The binder covers a largely helical face of a bacterial PqqD family protein. Lysines and arginines crowd one side of this surface, a tyrosine and another arginine lie near the middle, and a mostly hydrophobic patch forms the other side.

The target sequence is: MSTVMGKRVKKVSQNYMDTVMHHNPEYKWSVNEDGIVVIDVINKGIHHKIAQKFFHKPETSHISLDKHGSKLWISIDGSKTVYDILNIMSDAFPDEKKYMLNRVIAFMQTLQNNKFIYADTNKKQQ

The starting binder is an antibody Fv: VH: QVQLVQSGAEVKKPGASVKVSCKASGYTFTDDLVNWVRQAPRQGLEWMGMIDPDDGETRYAQKFKDRVTMTRDTSTSTVYMELSSLRSEDTAVYYCARSDITDRDKEAIDYWGQGTLVTVSS VL: DIVMTQTPLSLSVTPGQPASISCRSSESLLLWGIYNFLYWYLHKPGQPPQLLIYLASKRASGVPDRFSGSGSGTDFTLKISRVEAEDVGVYYCMQTKKLPYTFGGGTKVEIK

All structures and binding effects here are predicted; none is measured. Binder residues are marked HC (heavy chain) or LC (light chain), and unmarked residues belong to the target. Numbering runs sequentially along each chain, without an antibody scheme. Each variant is compared with its parent, the best design up to that point.

Computationally, the binder carrying HC Glu107 to Ile binds less favorably than the starting design. This CDR-H3 glutamate lies against Tyr99 and Arg103 and forms a salt bridge with the arginine. Isoleucine cannot pair with that charge, which is the likely cost, although the variant yields no reliable pose to inspect. The parent stays.

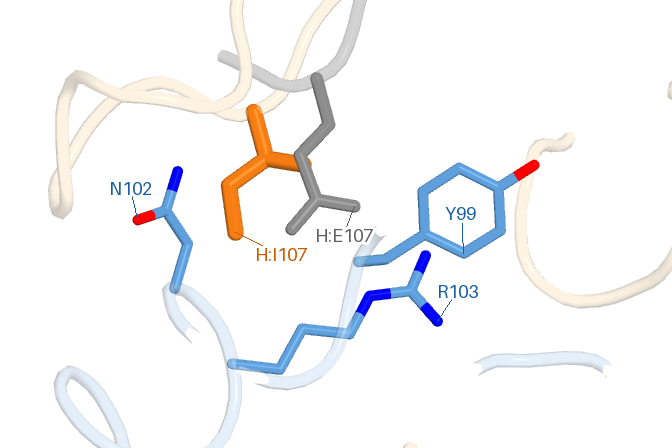
HC Glu107 to Ile beside Tyr99, Asn102 and Arg103, with the old side chain gray, the new one orange and target residues blue. Only one of the repeated predictions is pictured each time, with dashes for its possible hydrogen bonds; the text goes by what most predictions agree on, which may be fewer bonds.

Should HC Asp54 to Glu and HC Asp55 to Asn be made together, recognition is predicted to deteriorate. These CDR-H2 aspartates pair with Lys7 and Lys98, respectively. One mutation lengthens an acid and the other removes a charge, so either could disturb the pairing. Without a dependable model of the complex, the cause stays open, and neither is kept.

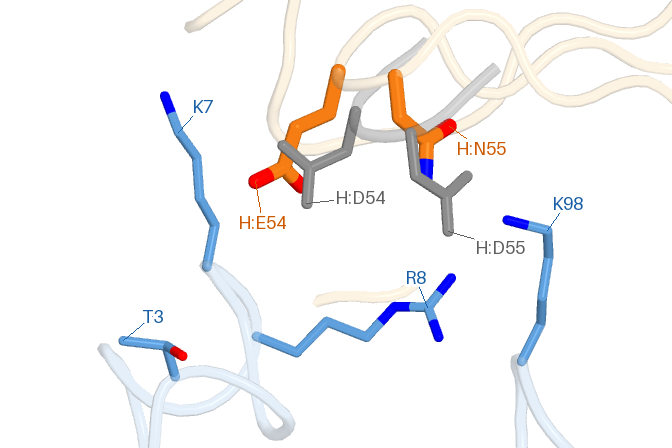
HC Asp54 to Glu and HC Asp55 to Asn, with Lys7, Arg8 and Lys98.

In silico, the affinity of the LC Phe37 to Tyr variant improves over the parent. The CDR-L1 ring still rests against Arg103 and now also hydrogen bonds to it, plausibly the benefit of the added hydroxyl. LC Lys97 gains a backbone hydrogen bond to the same arginine, while HC Arg59 loses its bridge to Asp95 and HC Glu107 comes away from Tyr99. This variant becomes the parent.

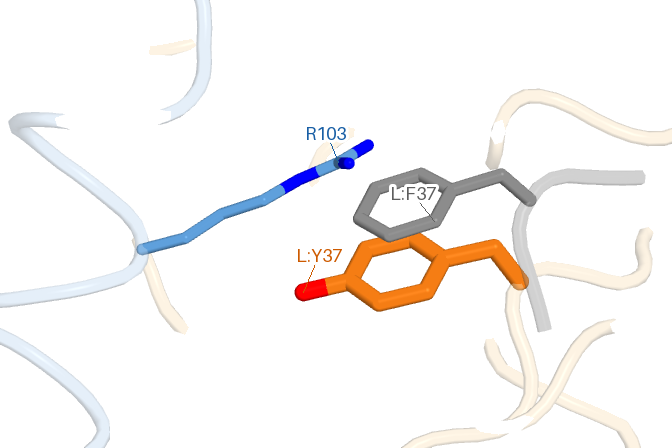
LC Phe37 to Tyr next to Arg103.

The predicted consequence of HC Asp52 to Glu with LC Tyr37 to Gln is greatly weakened binding. In the parent, HC Asp52 bridges both Arg8 and Lys98 from CDR-H2, and LC Tyr37 holds Arg103. The variant cannot be placed with confidence. An extra methylene may misplace the carboxylate, and glutamine gives up the aromatic ring, but their shares cannot be separated. Both are dropped.

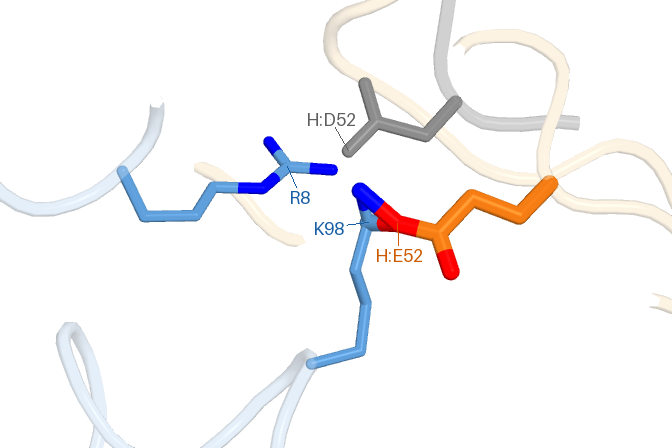
HC Asp52 to Glu, shown with Arg8 and Lys98.

The HC Asp54 to Tyr variant shows essentially unchanged binding in the model. In this parent the aspartate only grazes Lys7, Arg8 and Lys10, and tyrosine finds no lasting partner. Elsewhere, LC Lys97 adds a backbone hydrogen bond to Tyr99. The charge at HC position 54 seems dispensable, and the parent stands.

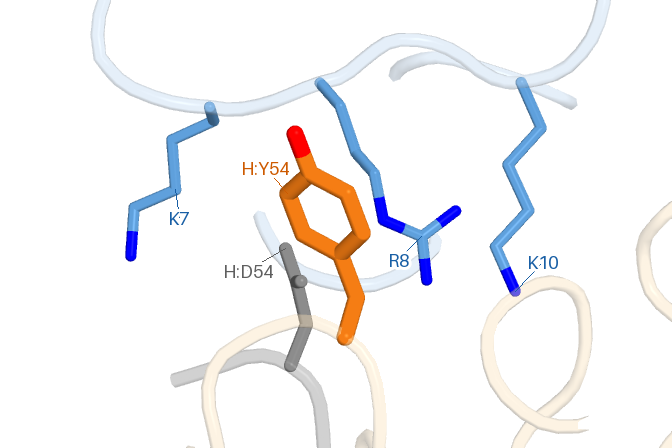
HC Asp54 to Tyr, with Lys7, Arg8 and Lys10.

Against this target, HC Glu107 to Arg is computed to be strongly unfavorable. The acid that paired with Arg103 becomes a positive side chain, and no trustworthy pose emerges. Repulsion on top of a lost salt bridge would fit both this result and the milder setback with neutral isoleucine. The glutamate is retained.

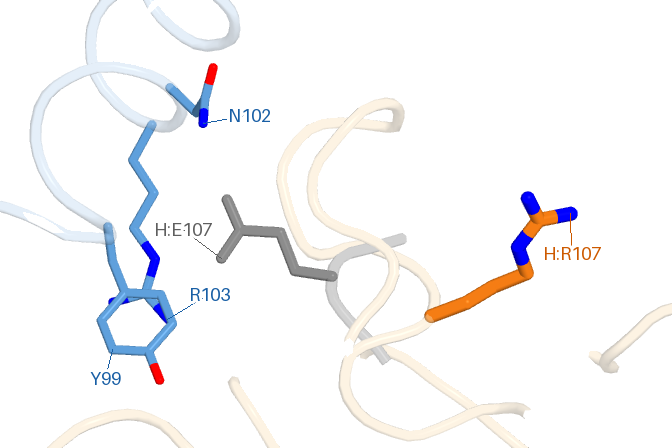
HC Glu107 to Arg, laid onto the parent's pose, with Tyr99, Asn102 and Arg103.

Computationally, HC Asp52 to Lys binds unfavorably compared with the parent. The bridges to Arg8 and Lys98 disappear, and the lysine makes no stable contact, as one might expect among like charges. The binder shifts, losing the HC Glu57 bridge to Lys98 and the HC Glu107 packing against Arg103. A new backbone hydrogen bond between LC Gly33 and Asp66 apparently cannot compensate, and the mutation is set aside.

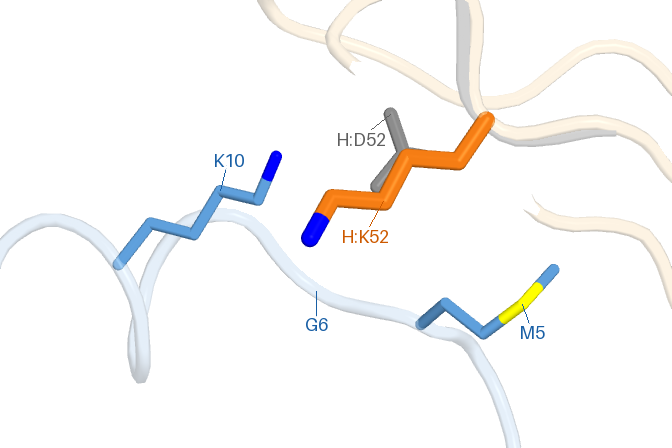
HC Asp52 to Lys, with the parent laid onto the new pose and Met5, Gly6 and Lys10 drawn.

Should HC Met50 to Leu be made, recognition is expected to continue much as before. The CDR-H2 methionine touches Tyr99, whereas the shorter, branched leucine has no consistent contact. LC Lys97 again picks up a backbone hydrogen bond to Tyr99, so the lost packing may be either minor or offset. Methionine stays.

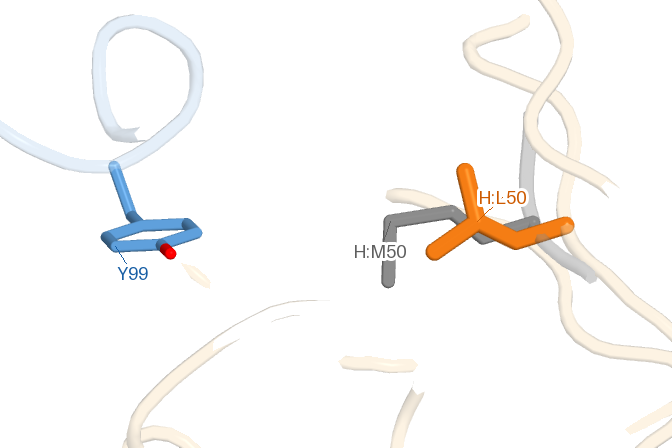
HC Met50 to Leu near Tyr99.

In silico, affinity rises above the parent's when HC Ser99 to Asp is combined with LC Trp32 to Phe. In CDR-H3, the serine had no regular partner, and the aspartate just brushes Tyr99. In CDR-L1, phenylalanine keeps the backbone hydrogen bond to Asp66 and nestles among His68, Gly69, Leu72, Met89, Arg103 and Phe107, giving up Met100 and Val104.

Across the interface, HC Leu33 meets Lys98, and salt bridges return from HC Asp54 to Lys7 and HC Arg59 to Asp95. The smaller ring may let the Fv seat better, or the added acid may suit this basic surface; neither mutation is tested alone. Both pass into the new parent.

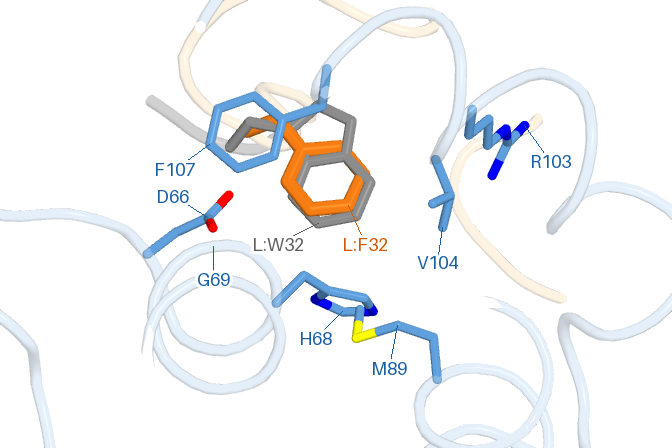
LC Trp32 to Phe among Asp66, His68, Met89, Arg103 and Phe107.

The modelled consequence of HC Asp31 to Gly is roughly preserved binding. This CDR-H1 position loses its packing and salt bridge with Lys11, and HC Ile101 leaves Lys98, but the backbone hydrogen bond to Arg8 survives. The Lys11 pairing therefore seems to add little, as is common for exposed ion pairs. The parent is unchanged.

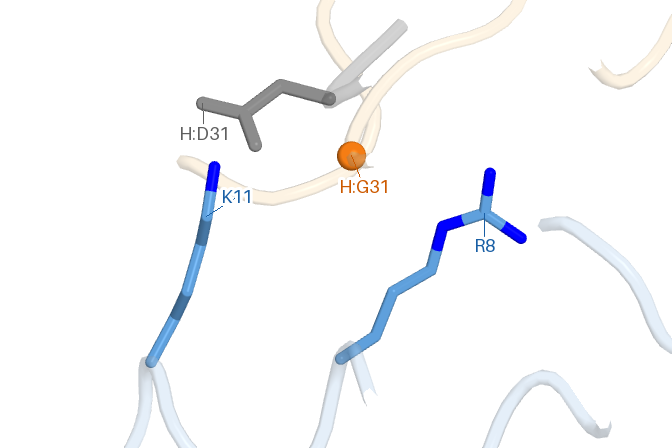
HC Asp31 to Gly, with Arg8 and Lys11.

The variant with HC Asp52 to Leu and HC Asp55 to Gly shows far poorer predicted binding. Leucine leans on Arg8 without pairing with its charge, glycine holds nothing, and both aspartate bridges to Lys98 vanish. The binder moves, picking up scattered packing but losing the CDR-H1 backbone hydrogen bonds to Arg8. Stripping two acids from this basic patch probably unseats the loop, and neither mutation goes forward.

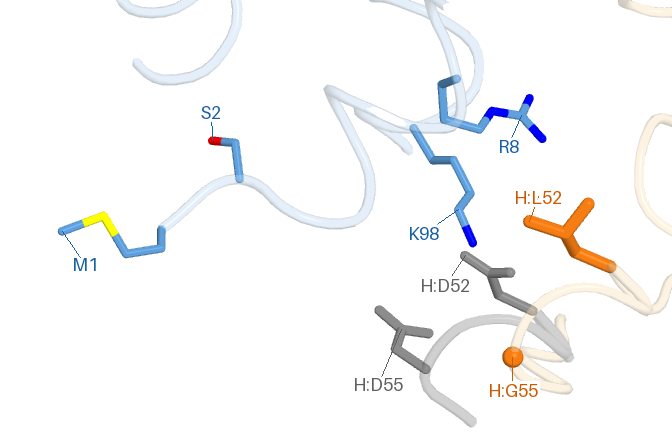
HC Asp52 to Leu and HC Asp55 to Gly, with Met1, Ser2, Arg8 and Lys98.

For HC Asp55 to Gln with LC Ile34 to Asn, the predicted effect on binding is unfavorable. Glutamine lets go of Lys98, while asparagine in CDR-L1 trades packing against Phe107 and Thr110 for a hydrogen bond to Thr110. LC Thr96 gains a hydrogen bond to Arg103, but HC contacts with Lys7, Arg8 and Lys98 thin out. Either lost charge or lost hydrophobic contact could be responsible, and the parent remains.

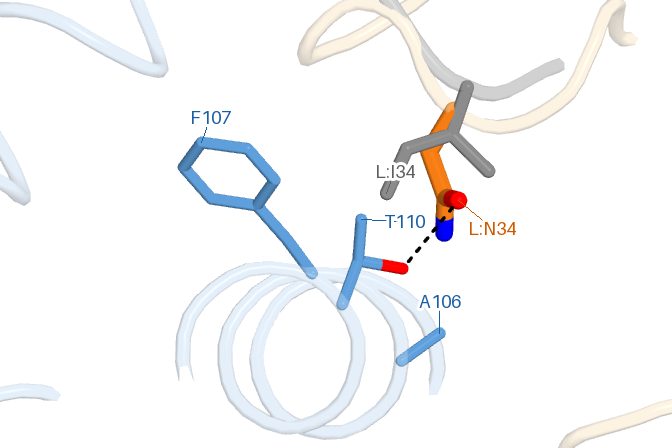
LC Ile34 to Asn beside Ala106, Phe107 and Thr110.

Computationally, HC Glu107 to Ile, now made in the current parent, again binds less well. Isoleucine lies against Arg103 but forfeits the glutamate's salt bridge to it and hydrogen bond to Asn102. New polar contacts form around Lys10 and Lys11, while HC Leu33 leaves Lys98 and Tyr99. Packing alone appears to be no substitute for charge here, so the glutamate stays.

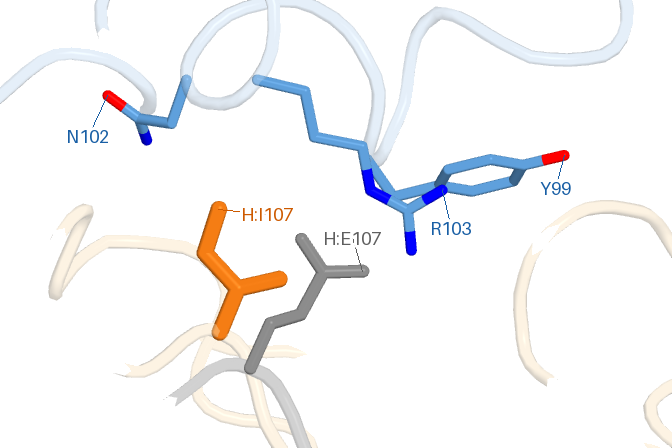
HC Glu107 to Ile, with Tyr99, Asn102 and Arg103.

Should LC Tyr101 to Phe be made, recognition is predicted to improve. The CDR-L3 ring loses its hydrogen bond to Tyr99 but stays against it, and HC Asp99 and HC Glu107 now close in on that tyrosine, though HC Ile101 loses touch with Lys98. Removing the hydroxyl may allow snugger packing around Tyr99. This variant takes over as parent.

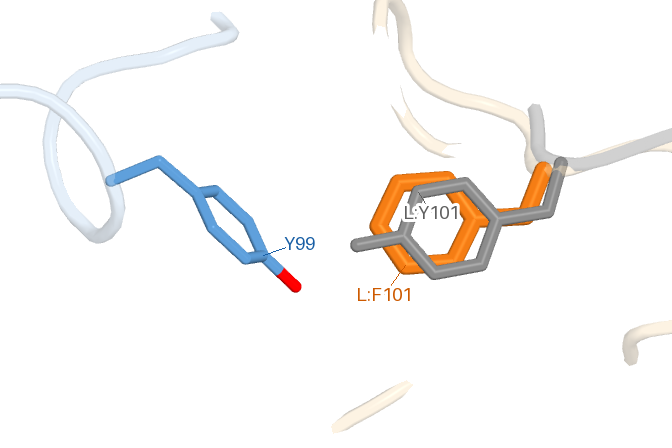
LC Tyr101 to Phe next to Tyr99.

In silico, the affinity of the HC Arg104 to Pro variant is on par with the parent. The CDR-H3 arginine contacts Ile105 and has a backbone hydrogen bond with Asn102; proline loses that bond and lies against Lys11, Ile105 and Ala106. Its loop neighbors gain packing with Lys10 and Lys11, while HC Asp31 releases Lys11. The exchanges seem to cancel, and proline is not adopted.

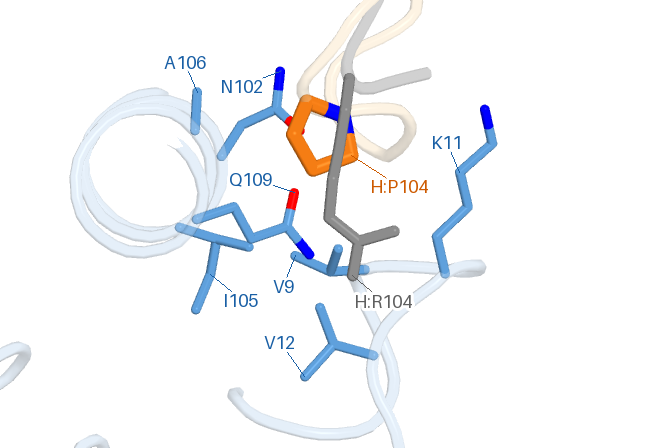
HC Arg104 to Pro, with Lys11, Asn102, Ile105 and Ala106.

The best design overall carries HC Ser99 to Asp, LC Trp32 to Phe, LC Phe37 to Tyr and LC Tyr101 to Phe. It is predicted to bind far better than the start, with a confidently modelled interface.

Its sequence is: VH: QVQLVQSGAEVKKPGASVKVSCKASGYTFTDDLVNWVRQAPRQGLEWMGMIDPDDGETRYAQKFKDRVTMTRDTSTSTVYMELSSLRSEDTAVYYCARDDITDRDKEAIDYWGQGTLVTVSS VL: DIVMTQTPLSLSVTPGQPASISCRSSESLLLFGIYNYLYWYLHKPGQPPQLLIYLASKRASGVPDRFSGSGSGTDFTLKISRVEAEDVGVYYCMQTKKLPFTFGGGTKVEIK

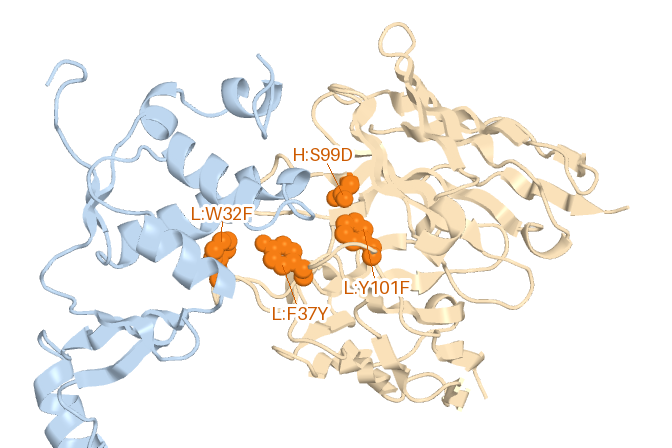
The final complex, with the target pale blue, the binder pale orange and side chains that differ from the start as orange spheres.

The predictions favor a binder that meets this target's positive charges with acids: HC Asp52 between Arg8 and Lys98, and HC Glu107 at Arg103. HC Asp55 beside Lys98 also looks worth keeping, although it is only ever changed alongside another residue. HC positions 31, 50, 54 and 104 each tolerate a replacement without clear gain.

From the light chain, the models favor aromatic rings. LC Phe32 fills the hydrophobic patch around Leu72, Met89 and Phe107, with its benefit seen only together with HC Asp99, and LC Ile34 covers the adjoining helix surface. Tyrosine is preferred at LC position 37 against Arg103, though its hydrogen bond is absent from the final model, while phenylalanine is preferred at LC position 101 against Tyr99. Each hydroxyl thus has to be judged in its own setting. Above all, the predictions argue against a positive charge at HC position 52 or 107, and against trading the central acids for neutral side chains.